Researcher: How does a nanobody hold a surface where a strand's backbone needs hydrogen-bond partners and hydrophobic side chains lie among charged ones? The target is a ribonuclease HI family protein from Chthonomonadales.

Target sequence: MSLSQTGGSEKKVGESTSKFWKAWVDGAARGNPGPAGIGVHIEDADGKVLKEVGEPLGRTTNNVAEYSAMVRALEEALALGCAHLLVYTDSELMAHQINGKYAVKAVHLKPMFARVQQLLAHFDSVKVQHVRRELNKKADALSNVGADAVQ

Starting nanobody: QVQLQESGGGLVQAGDSLRLSCAASGRTDSILTMGWFRQAPGKEREFVAASGIPPYYADSVKGRFTISRNNAKNTVYLQMNSLKPEDTAVYYCVAANFYLPRASMRADSYDYWGQGTQVTVSS

This is the structural model for those sequences.
């Protein structure tokens, strides 16, 4: 074993994600508050679909739905034995809150934020990343199926 | 692209304290974990400490070393107290684009490595 000491970047960053499972999460609410649902789509490192969730959440706000989808995705990934996880969300606010860039000031979200942090602590490596809605289509569709089922 | 620049190494006596600093520059908004490894002459690299809540430490340094981080400056520090000759090593700052709750001690978890700073503790 040896450490490269040449200047500049030696590690190939893209190779560090080949062992990662991927999860896409989305919360949908029809009104704020309104009928809401969660969507979760999980793939293993080879792209095999391991889990899909599209479930009603009752009547709540969009931010509660987004956090509920995140909690569910982390719970499902851990139950499936995931050690390395990339989680995608189209909620820029939630991603920044989870990554420590924004404070969670809403009192009702603090317990959910704490639960997310508790779940994240069980992974070997984990990242929560914001993506545009166009890159989150499966989770979005699942969350809308969930929200539509509330009526 | 992230660059890591260590400072604060040097020669000290056993029992002394020393504080290492590491400043990150470049695409620093992607960095989620920072930490320290060290390599003594003739030895393999070993984990020292990683940032987190709570921070993580190798058993050999617990209670003597403290890692801290200034997110606004993208800088991590290693306060090293009660230094021993066994602490003599090149100290490398490391950073990763991932949280590493259970893998922070593994060298292959880190995306970026500094050039290292020598710490020498004489008896």
């Amino acid at each position: 074993m040896s450490l490269s000491q040449t200047g500049g970047s030696e590690k190939k960053v893209g190779e560090s994600t080949s062992k990662f499972w991927k999860a896409w999460v989305d919360g949908a609410a029809r009104g704020n508050p309104g009928p809401a649902g969660i969507g979760v789509h999980i793939e293993d490192a080879d792209g095999k679909v391991l889990k899909e969730v599209g479930e009603p959440l009752g009547r709540t706000t969009n931010n509660v739905a987004e956090y509920s989808a995140m909690v569910r995705a982390l719970e499902e990934a851990l139950a499936l034995g995931c050690a390395h996880l990339l989680v995608y969300t189209d909620s820029e606010l939630m991603a920044h809150q989870i990554n420590g860039k924004y404070a969670v000031k809403a009192v009702h979200l603090k317990p959910m934020f704490a639960r997310v942090q508790q779940l994240l602590a069980h992974f070997d490596s984990v990242k929560v990343q914001h993506v545009r809605r166009e890159l989150n289509k499966k989770a979005d569709a699942l969350s809308n199926v969930g929200a539509d089922a509330v009526q | 692209q992230v660059q890591l620049q260590e400072s604060g190494g040097g020669l000290v006596q056993a029992g002394d304290s020393l504080r290492l600093s590491c400043a990150a520059s470049g695409r620093t908004d992607s960095i989620l974990t920072m930490g320290w490894f060290r390599q003594a002459p003739g030895k393999e690299r070993e984990f020292v400490a990683a940032s987190g809540i709570p921070p993580y430490y190798a058993d050999s340094v617990k209670g003597r070393f403290t890692i801290s981080r200034n997110n606004a400056k993208n800088t991590v520090y290693l306060q090293m107290n009660s230094l021993k000759p066994e602490d003599t090593a090149v100290y490398y700052c490391v950073a990763a684009n991932f949280y590493l709750p259970r893998a922070s001690m593994r060298a292959d978890s880190y995306d970026y490595w500094g050039q290292g700073t020598q710490v020498t503790v004489s008896s």

Modeller: It has to cover nonpolar surface without stranding polar groups away from water. All the structures and binding changes here are computed, not measured. Numbering is sequential along each chain, with no antibody scheme. Each round makes replacements in the baseline, the best binder so far.

Researcher: In CDR3, do N to Q at position 97, P to F at 101 and A to N at 103 improve binding, or are they a liability?

Modeller: They're a large predicted liability. In the baseline, P101 rests against target A121 and V126, A103 meets target D124, and N97 only grazes the target. The variant has no reliable pose. Losing proline's rigidity may unsettle the loop, but no replacement is tested alone.

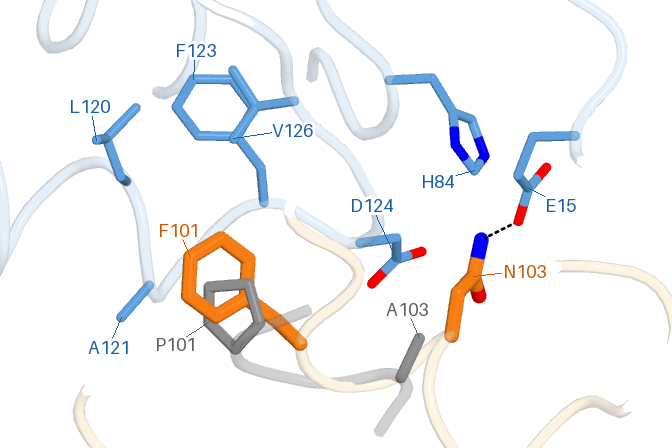
P to F at 101 and A to N at 103 near target A121, D124 and V126, with old side chains gray, new ones orange and target residues blue. Throughout, dashed lines are the polar contacts of just the one model drawn; the text goes by what most predictions agree on, which may be fewer bonds.

Researcher: What's the effect of I to L at position 53, P to V at 54 and R to K at 106?

Modeller: Positive, by prediction, so all three enter the baseline. In CDR2, I53 has no lasting contact, whereas L53 lies against L120 on a target helix. Leucine branches farther from the backbone, which may help it reach that hydrophobic partner. Position 54 has no steady partner either way. In CDR3, R106 sits near the target's similarly positive K19, while K106 makes no stable contact, possibly easing repulsion. The set gains even though binder Y99 stops packing against target N99.

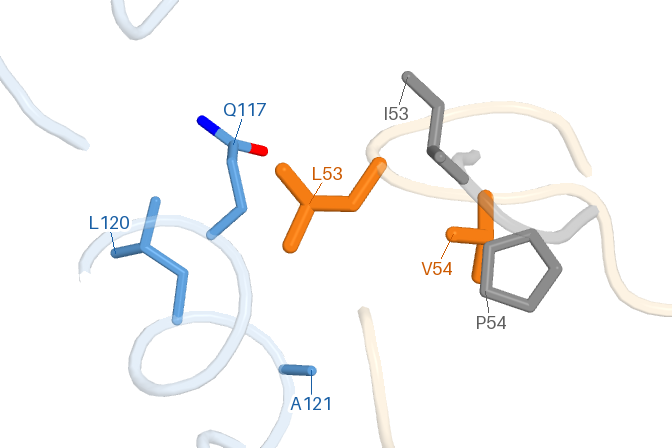
I to L at 53 and P to V at 54 near target Q117, L120 and A121, with the old binder laid onto the new pose.

Researcher: Would D to N at position 29 and Y to T at 99 strengthen the grip?

Modeller: No, the modelled grip weakens greatly. In CDR1, D29 brushes target K101, and N29 forms a backbone hydrogen bond with it. T99 keeps tyrosine's packing and backbone bond with target V126, but neighbouring binder F98 loses its contact there. The smaller threonine may support the loop less well, though these modest changes hardly explain the size of the drop.

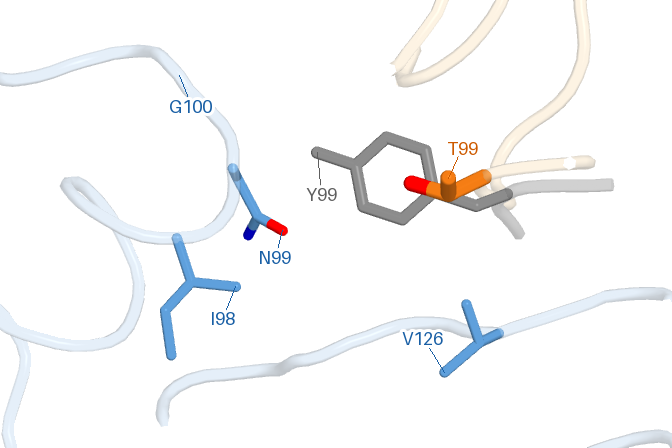
Y to T at 99 near target I98, N99 and V126.

Researcher: L to F at position 32 and Y to S at 110: good idea or bad?

Modeller: Bad; predicted binding drops sharply. L32 in CDR1 nestles against target N99 and K127, while Y110 in CDR3 just reaches target K11. A phenyl ring might crowd the space leucine fills, but the variant cannot be placed with confidence.

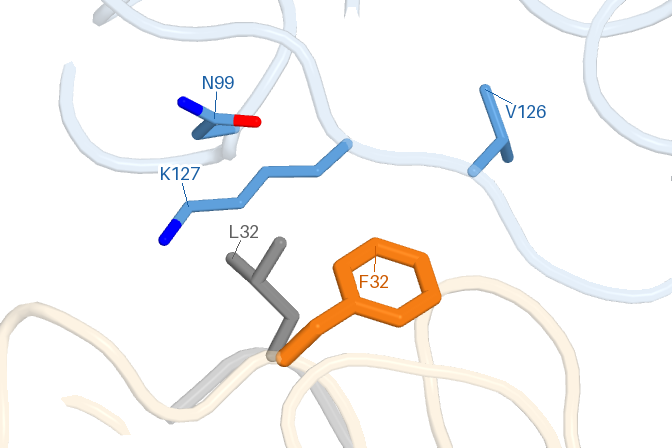
L to F at 32 near target N99 and K127, with the variant laid onto the baseline pose.

Researcher: Would L to E at position 32 with D to Q at 111 bind better or worse than the baseline?

Modeller: Worse, in the prediction. E32 retains leucine's contact with target K127 but loses target N99, so offering lysine an opposite charge seems insufficient. D111 skims target K11 and S16, and Q111 only the latter. The pose shifts, taking binder F98 off target V126 and breaking the backbone hydrogen bond between binder D108 and target K11.

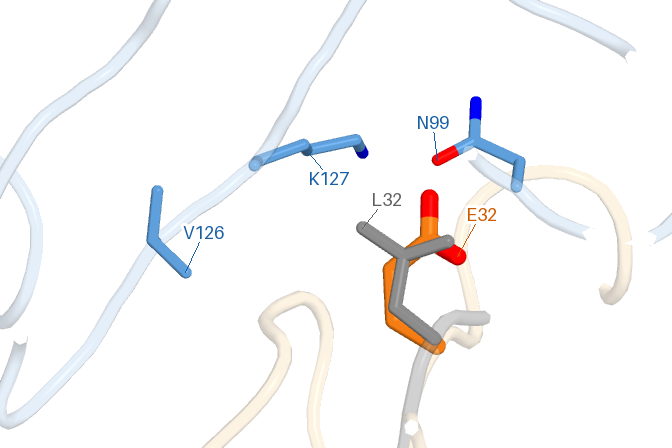
L to E at 32 near target N99, V126 and K127.

Researcher: True or false: Y to F at position 99, R to S at 102 and A to R at 103 change binding very little.

Modeller: False; computed binding deteriorates. F99 preserves the contacts with target V126. R102 lies along target H122, F123 and D124 and pairs backbones with F123, all of which S102 trades for a hydrogen bond to D124. R103 still meets target D124 but brings positive charge near target K19, a plausible penalty. New contacts elsewhere, including binder L53 against target A121, don't make up the loss.

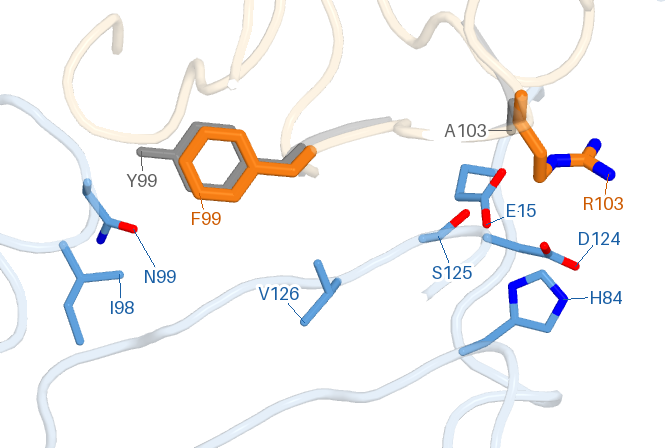
Y to F at 99 and A to R at 103 near target N99, D124 and V126.

Researcher: Do F to G at position 98, Y to F at 99 and L to F at 100 help or hinder?

Modeller: They're predicted to hinder badly, and no dependable pose emerges. The baseline's F98 ring touches target T17, F20, L86, V126 and K127, while L100 leans on target S125. Glycine has no side chain to cover that largely hydrophobic patch, making it the likeliest cause.

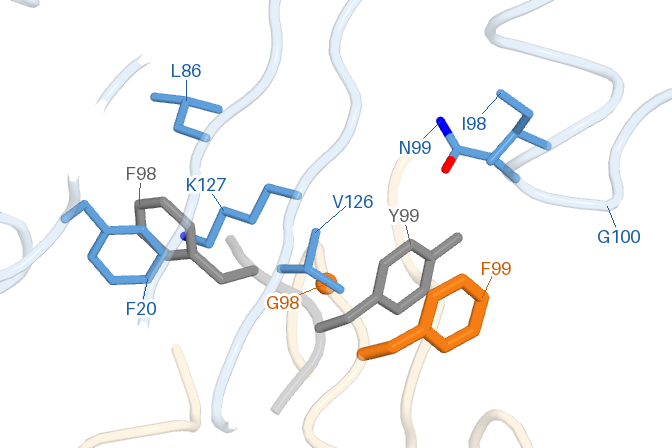
F to G at 98 and Y to F at 99 near target F20, L86, N99 and V126.

Researcher: What's the effect of R to K at position 102, D to L at 108 and Y to I at 110?

Modeller: Strongly negative in the model, with the placement uncertain. Lysine keeps the charge but lacks arginine's flat guanidinium group, which may suit the target's H122 to D124 stretch. The baseline's backbone hydrogen bond from D108 to target K11, and Y110's light touch on that lysine, are also at stake.

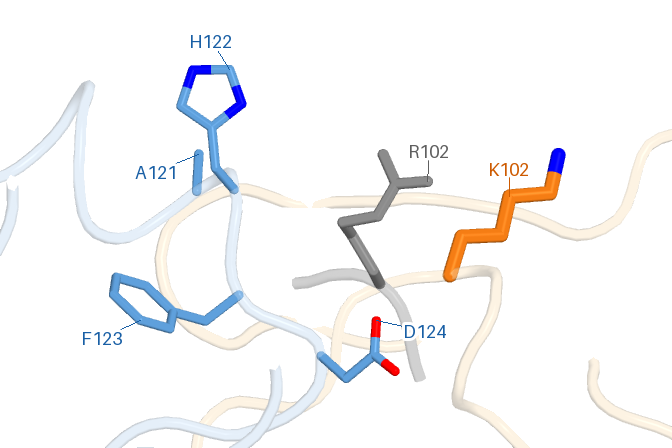
R to K at 102 near target H122, F123 and D124, with the variant laid onto the baseline pose.

Researcher: Would L to Q at position 32 and F to L at 98 tighten the hold?

Modeller: No, the expected hold is far weaker. L98 keeps target F20 and K127 but gives up T17, L86 and V126. Q32 loses target K127 and only grazes N99. Hydrophobicity alone may be insufficient at 98, where a broad ring covers more surface, though glutamine could share the blame.

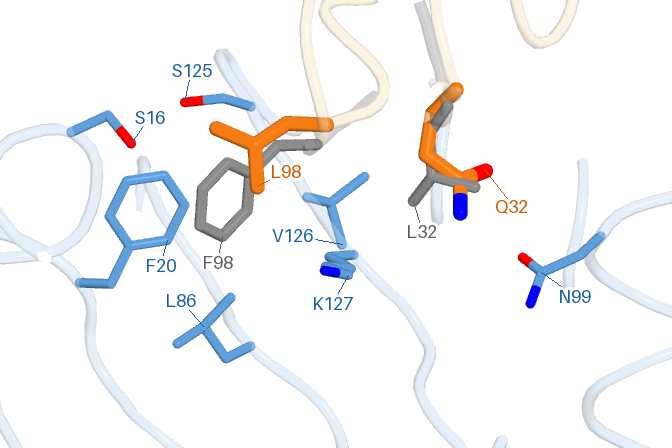
F to L at 98 and L to Q at 32 near target F20, L86, N99 and K127.

Researcher: L to G at position 32, Y to I at 99 and R to P at 102: good idea or bad?

Modeller: Bad; predicted affinity falls steeply, leaving no trustworthy pose. Glycine removes the side chain that meets target N99 and K127. Y99 and R102 both pair backbones with the target, at V126 and F123. Isoleucine changes the shape beside one pairing, and proline could distort the backbone at the other.

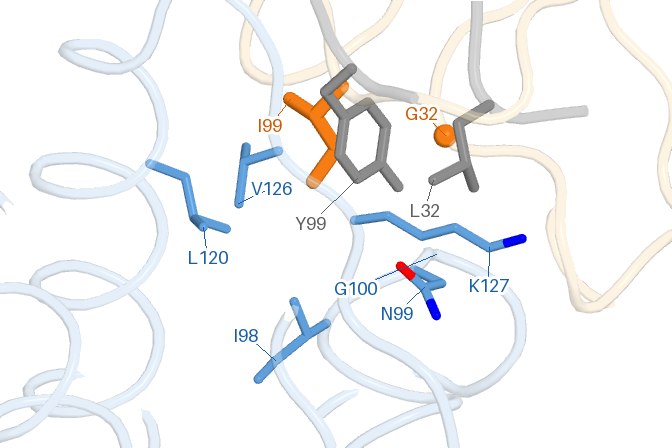
Y to I at 99 and L to G at 32 near target N99, V126 and K127.

Researcher: Would F to G at position 98, L to F at 100 and Y to R at 112 bind better or worse?

Modeller: Far worse than the baseline, as modelled, and the pose is unresolved. Y112 has no steady partner to lose. Suspicion again falls on removing the ring from target F20 and L86, but both glycine variants also put phenylalanine at 100, beside target S125, so the effects can't be separated.

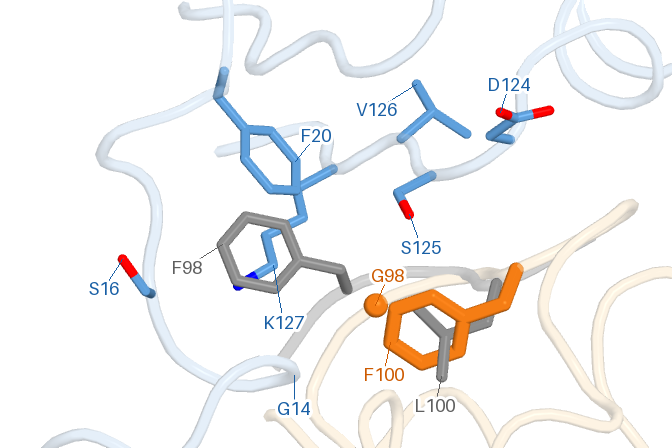
F to G at 98 and L to F at 100 near target F20, S125 and K127.

Researcher: True or false: D to W at position 108 and Y to Q at 110 make little difference.

Modeller: False; predicted binding deteriorates severely. Both original residues meet K11 in a target loop, D108 through a backbone hydrogen bond and Y110 only faintly. A small acid may suit that lysine's surroundings better than bulky tryptophan, though there is no reliable variant pose to confirm it.

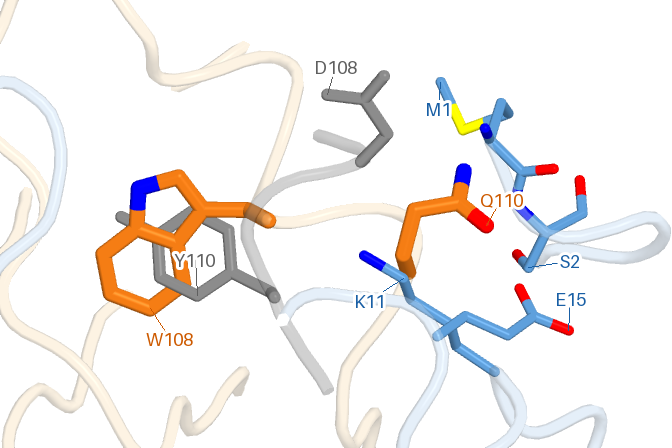
D to W at 108 and Y to Q at 110 near target K11 and E15, with the variant laid onto the baseline pose.

Researcher: Are L to M at position 100 and P to N at 101 an improvement or a liability?

Modeller: A major liability, by prediction. M100 only skims target D124 and S125, where leucine packs against S125. N101 loses proline's contact with target V126 but hydrogen-bonds to the target backbone at L120, A121, F123 and D124. Meanwhile binder R102 loses target H122 and its backbone bond to F123, and binder L32 leaves target K127. Extra hydrogen bonds apparently don't repay the disturbed fit around them.

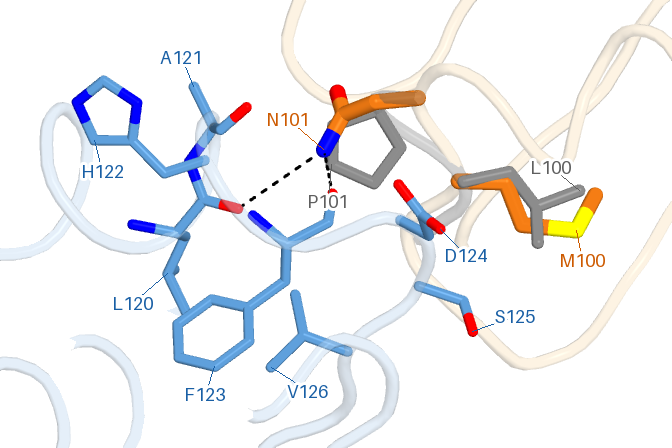
P to N at 101 and L to M at 100 near target A121, F123, D124 and S125.

Researcher: What's the effect of D to M at position 29, Y to G at 99 and L to E at 100?

Modeller: The computed effect is very negative, with no convincing pose. D29 has only a glancing contact with target K101. Glycine could loosen the backbone paired with target V126, while glutamate puts a charge that is costly to bury where leucine meets target S125.

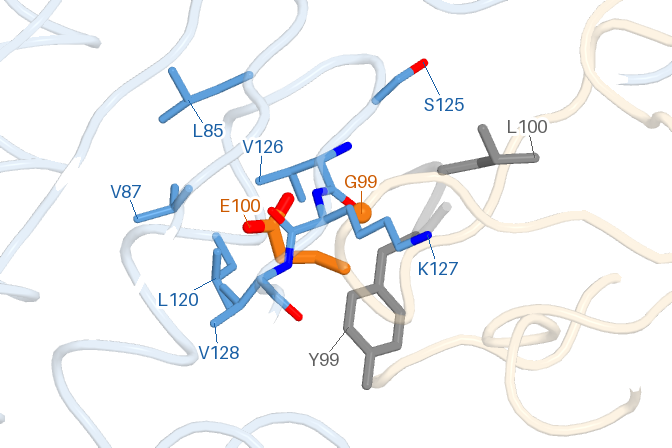
Y to G at 99 and L to E at 100 near target S125, V126 and K127, with the variant laid onto the baseline pose.

Researcher: Would Y to A at position 99, P to M at 101 and D to Q at 108 strengthen the grip?

Modeller: No, the predicted grip is much weaker. A99 keeps the backbone bond to target V126 but loses the packing, and Q108 lets go of target K11. M101 spreads across target A121, F123, D124 and S125, yet the pose shifts and binder F98 and L100 lose contacts. Like asparagine, methionine pairs backbones with target D124 while binder R102's bond to target F123 disappears. Proline lacks a backbone NH, so it may prevent that competing arrangement.

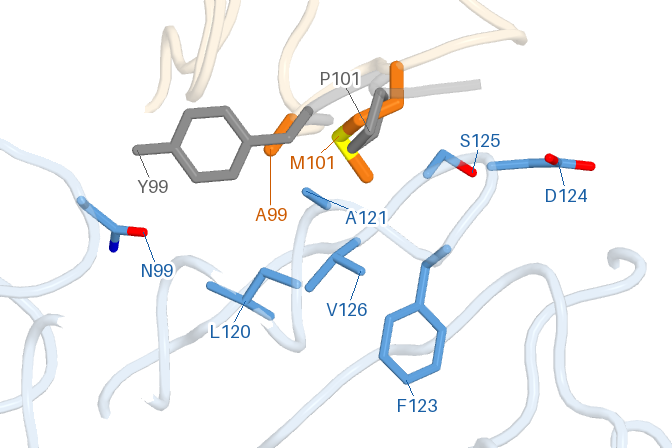
P to M at 101 and Y to A at 99 near target A121, F123, D124 and V126.

Researcher: A to T at position 103 and S to A at 104: good idea or bad?

Modeller: Good; predicted affinity rises, and both join the baseline. T103 keeps alanine's packing against target D124 and adds a hydrogen bond to its backbone, a plausible benefit of a small hydroxyl-bearing residue. Position 104 has no steady contact before or after, though it could influence loop shape. Elsewhere, binder N71 bonds to the backbone of target G100, binder Y99 packs against target N99 again, and binder Q115 meets target G7.

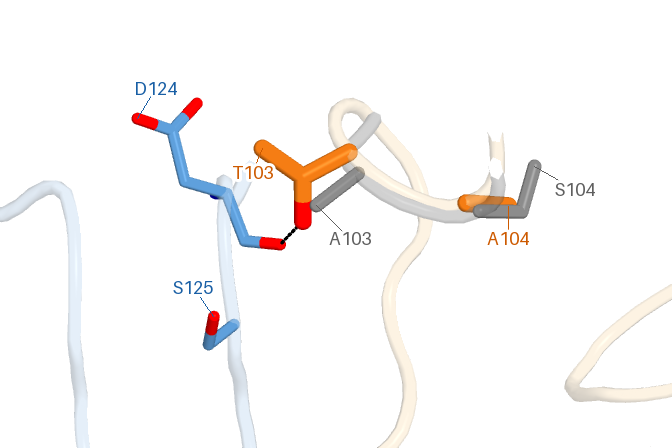
A to T at 103 and S to A at 104 near target D124 and S125.

Researcher: Would Y to F at position 99 with R to D at 102 bind better or worse?

Modeller: Much worse, by prediction, without a dependable pose. In this baseline, Y99 hydrogen-bonds to the backbone of target I98 and N99, and R102 forms a salt bridge with target D124. Phenylalanine lacks the hydroxyl, and aspartate would set one acid against another. Either could matter.

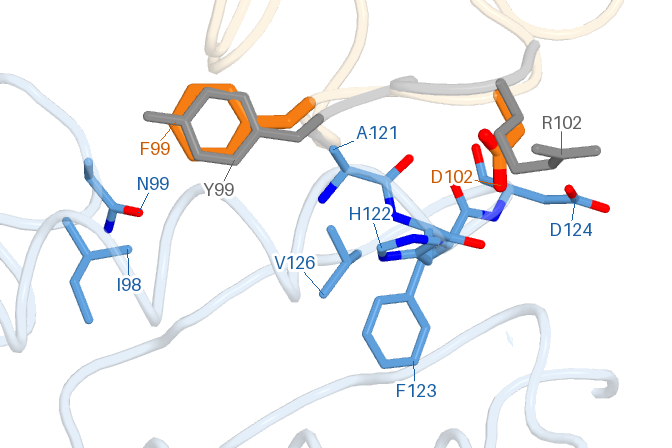
Y to F at 99 and R to D at 102 near target I98, N99 and D124, with the variant laid onto the baseline pose.

Researcher: True or false: D to S at position 29 and L to V at 53 change binding very little.

Modeller: False; modelled binding deteriorates greatly. S29 brushes target K101 just as aspartate does. V53, however, loses target L120 and merely grazes Q117, while binder N71 and Q115 lose their contacts. Valine branches close to the backbone, as isoleucine does, and neither settles against L120, which suggests leucine's shape matters.

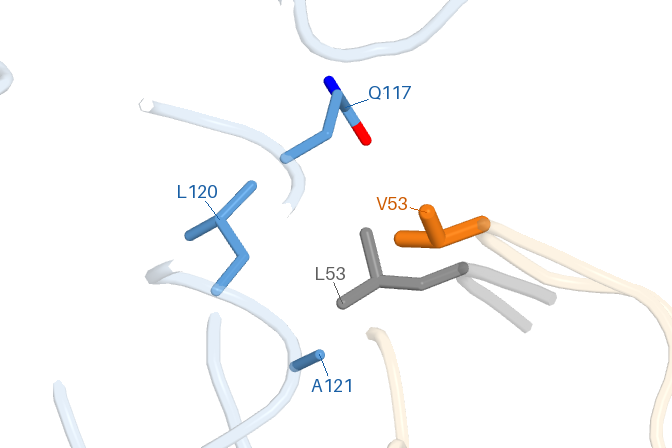
L to V at 53 near target Q117, L120 and A121.

Researcher: Which design is best overall?

Modeller: The one carrying I to L at 53, P to V at 54, A to T at 103, S to A at 104 and R to K at 106. It is predicted to bind far better than the start, with a confidently modelled interface.

Its sequence: QVQLQESGGGLVQAGDSLRLSCAASGRTDSILTMGWFRQAPGKEREFVAASGLVPYYADSVKGRFTISRNNAKNTVYLQMNSLKPEDTAVYYCVAANFYLPRTAMKADSYDYWGQGTQVTVSS

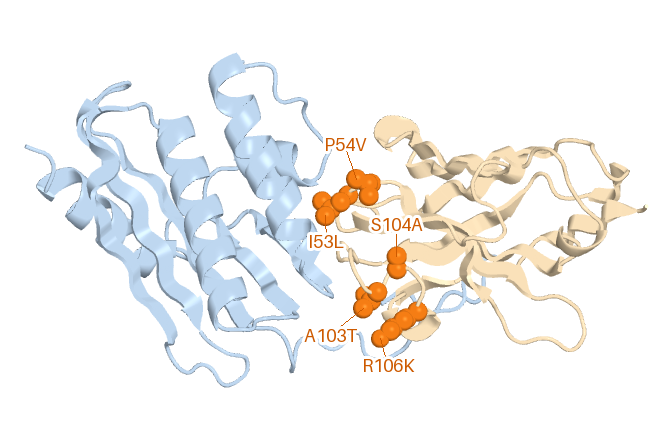
The whole final complex, with the target pale blue, the binder pale orange and side chains that differ from the start as orange spheres.

Researcher: So what does this target want from a binder?

Modeller: The predictions favor a CDR3 that pairs backbones with target F123 and V126. They favor a broad aromatic ring at binder position 98 for target F20 and L86, tyrosine at 99 for the backbone of target I98 and N99, and proline at 101 against target A121 and V126. Around target D124, they prefer arginine at 102 for the salt bridge and a small hydrogen-bonding threonine at 103. Leucines flank this core, at 32 against target N99 and K127 and at 53 against target L120.

They disfavor shrinking the aromatics, replacing P101, losing D108 beside target K11, and placing positive charge near target K19 or an acid opposite target D124. Because the replacements come in groups, each single-position preference remains an inference.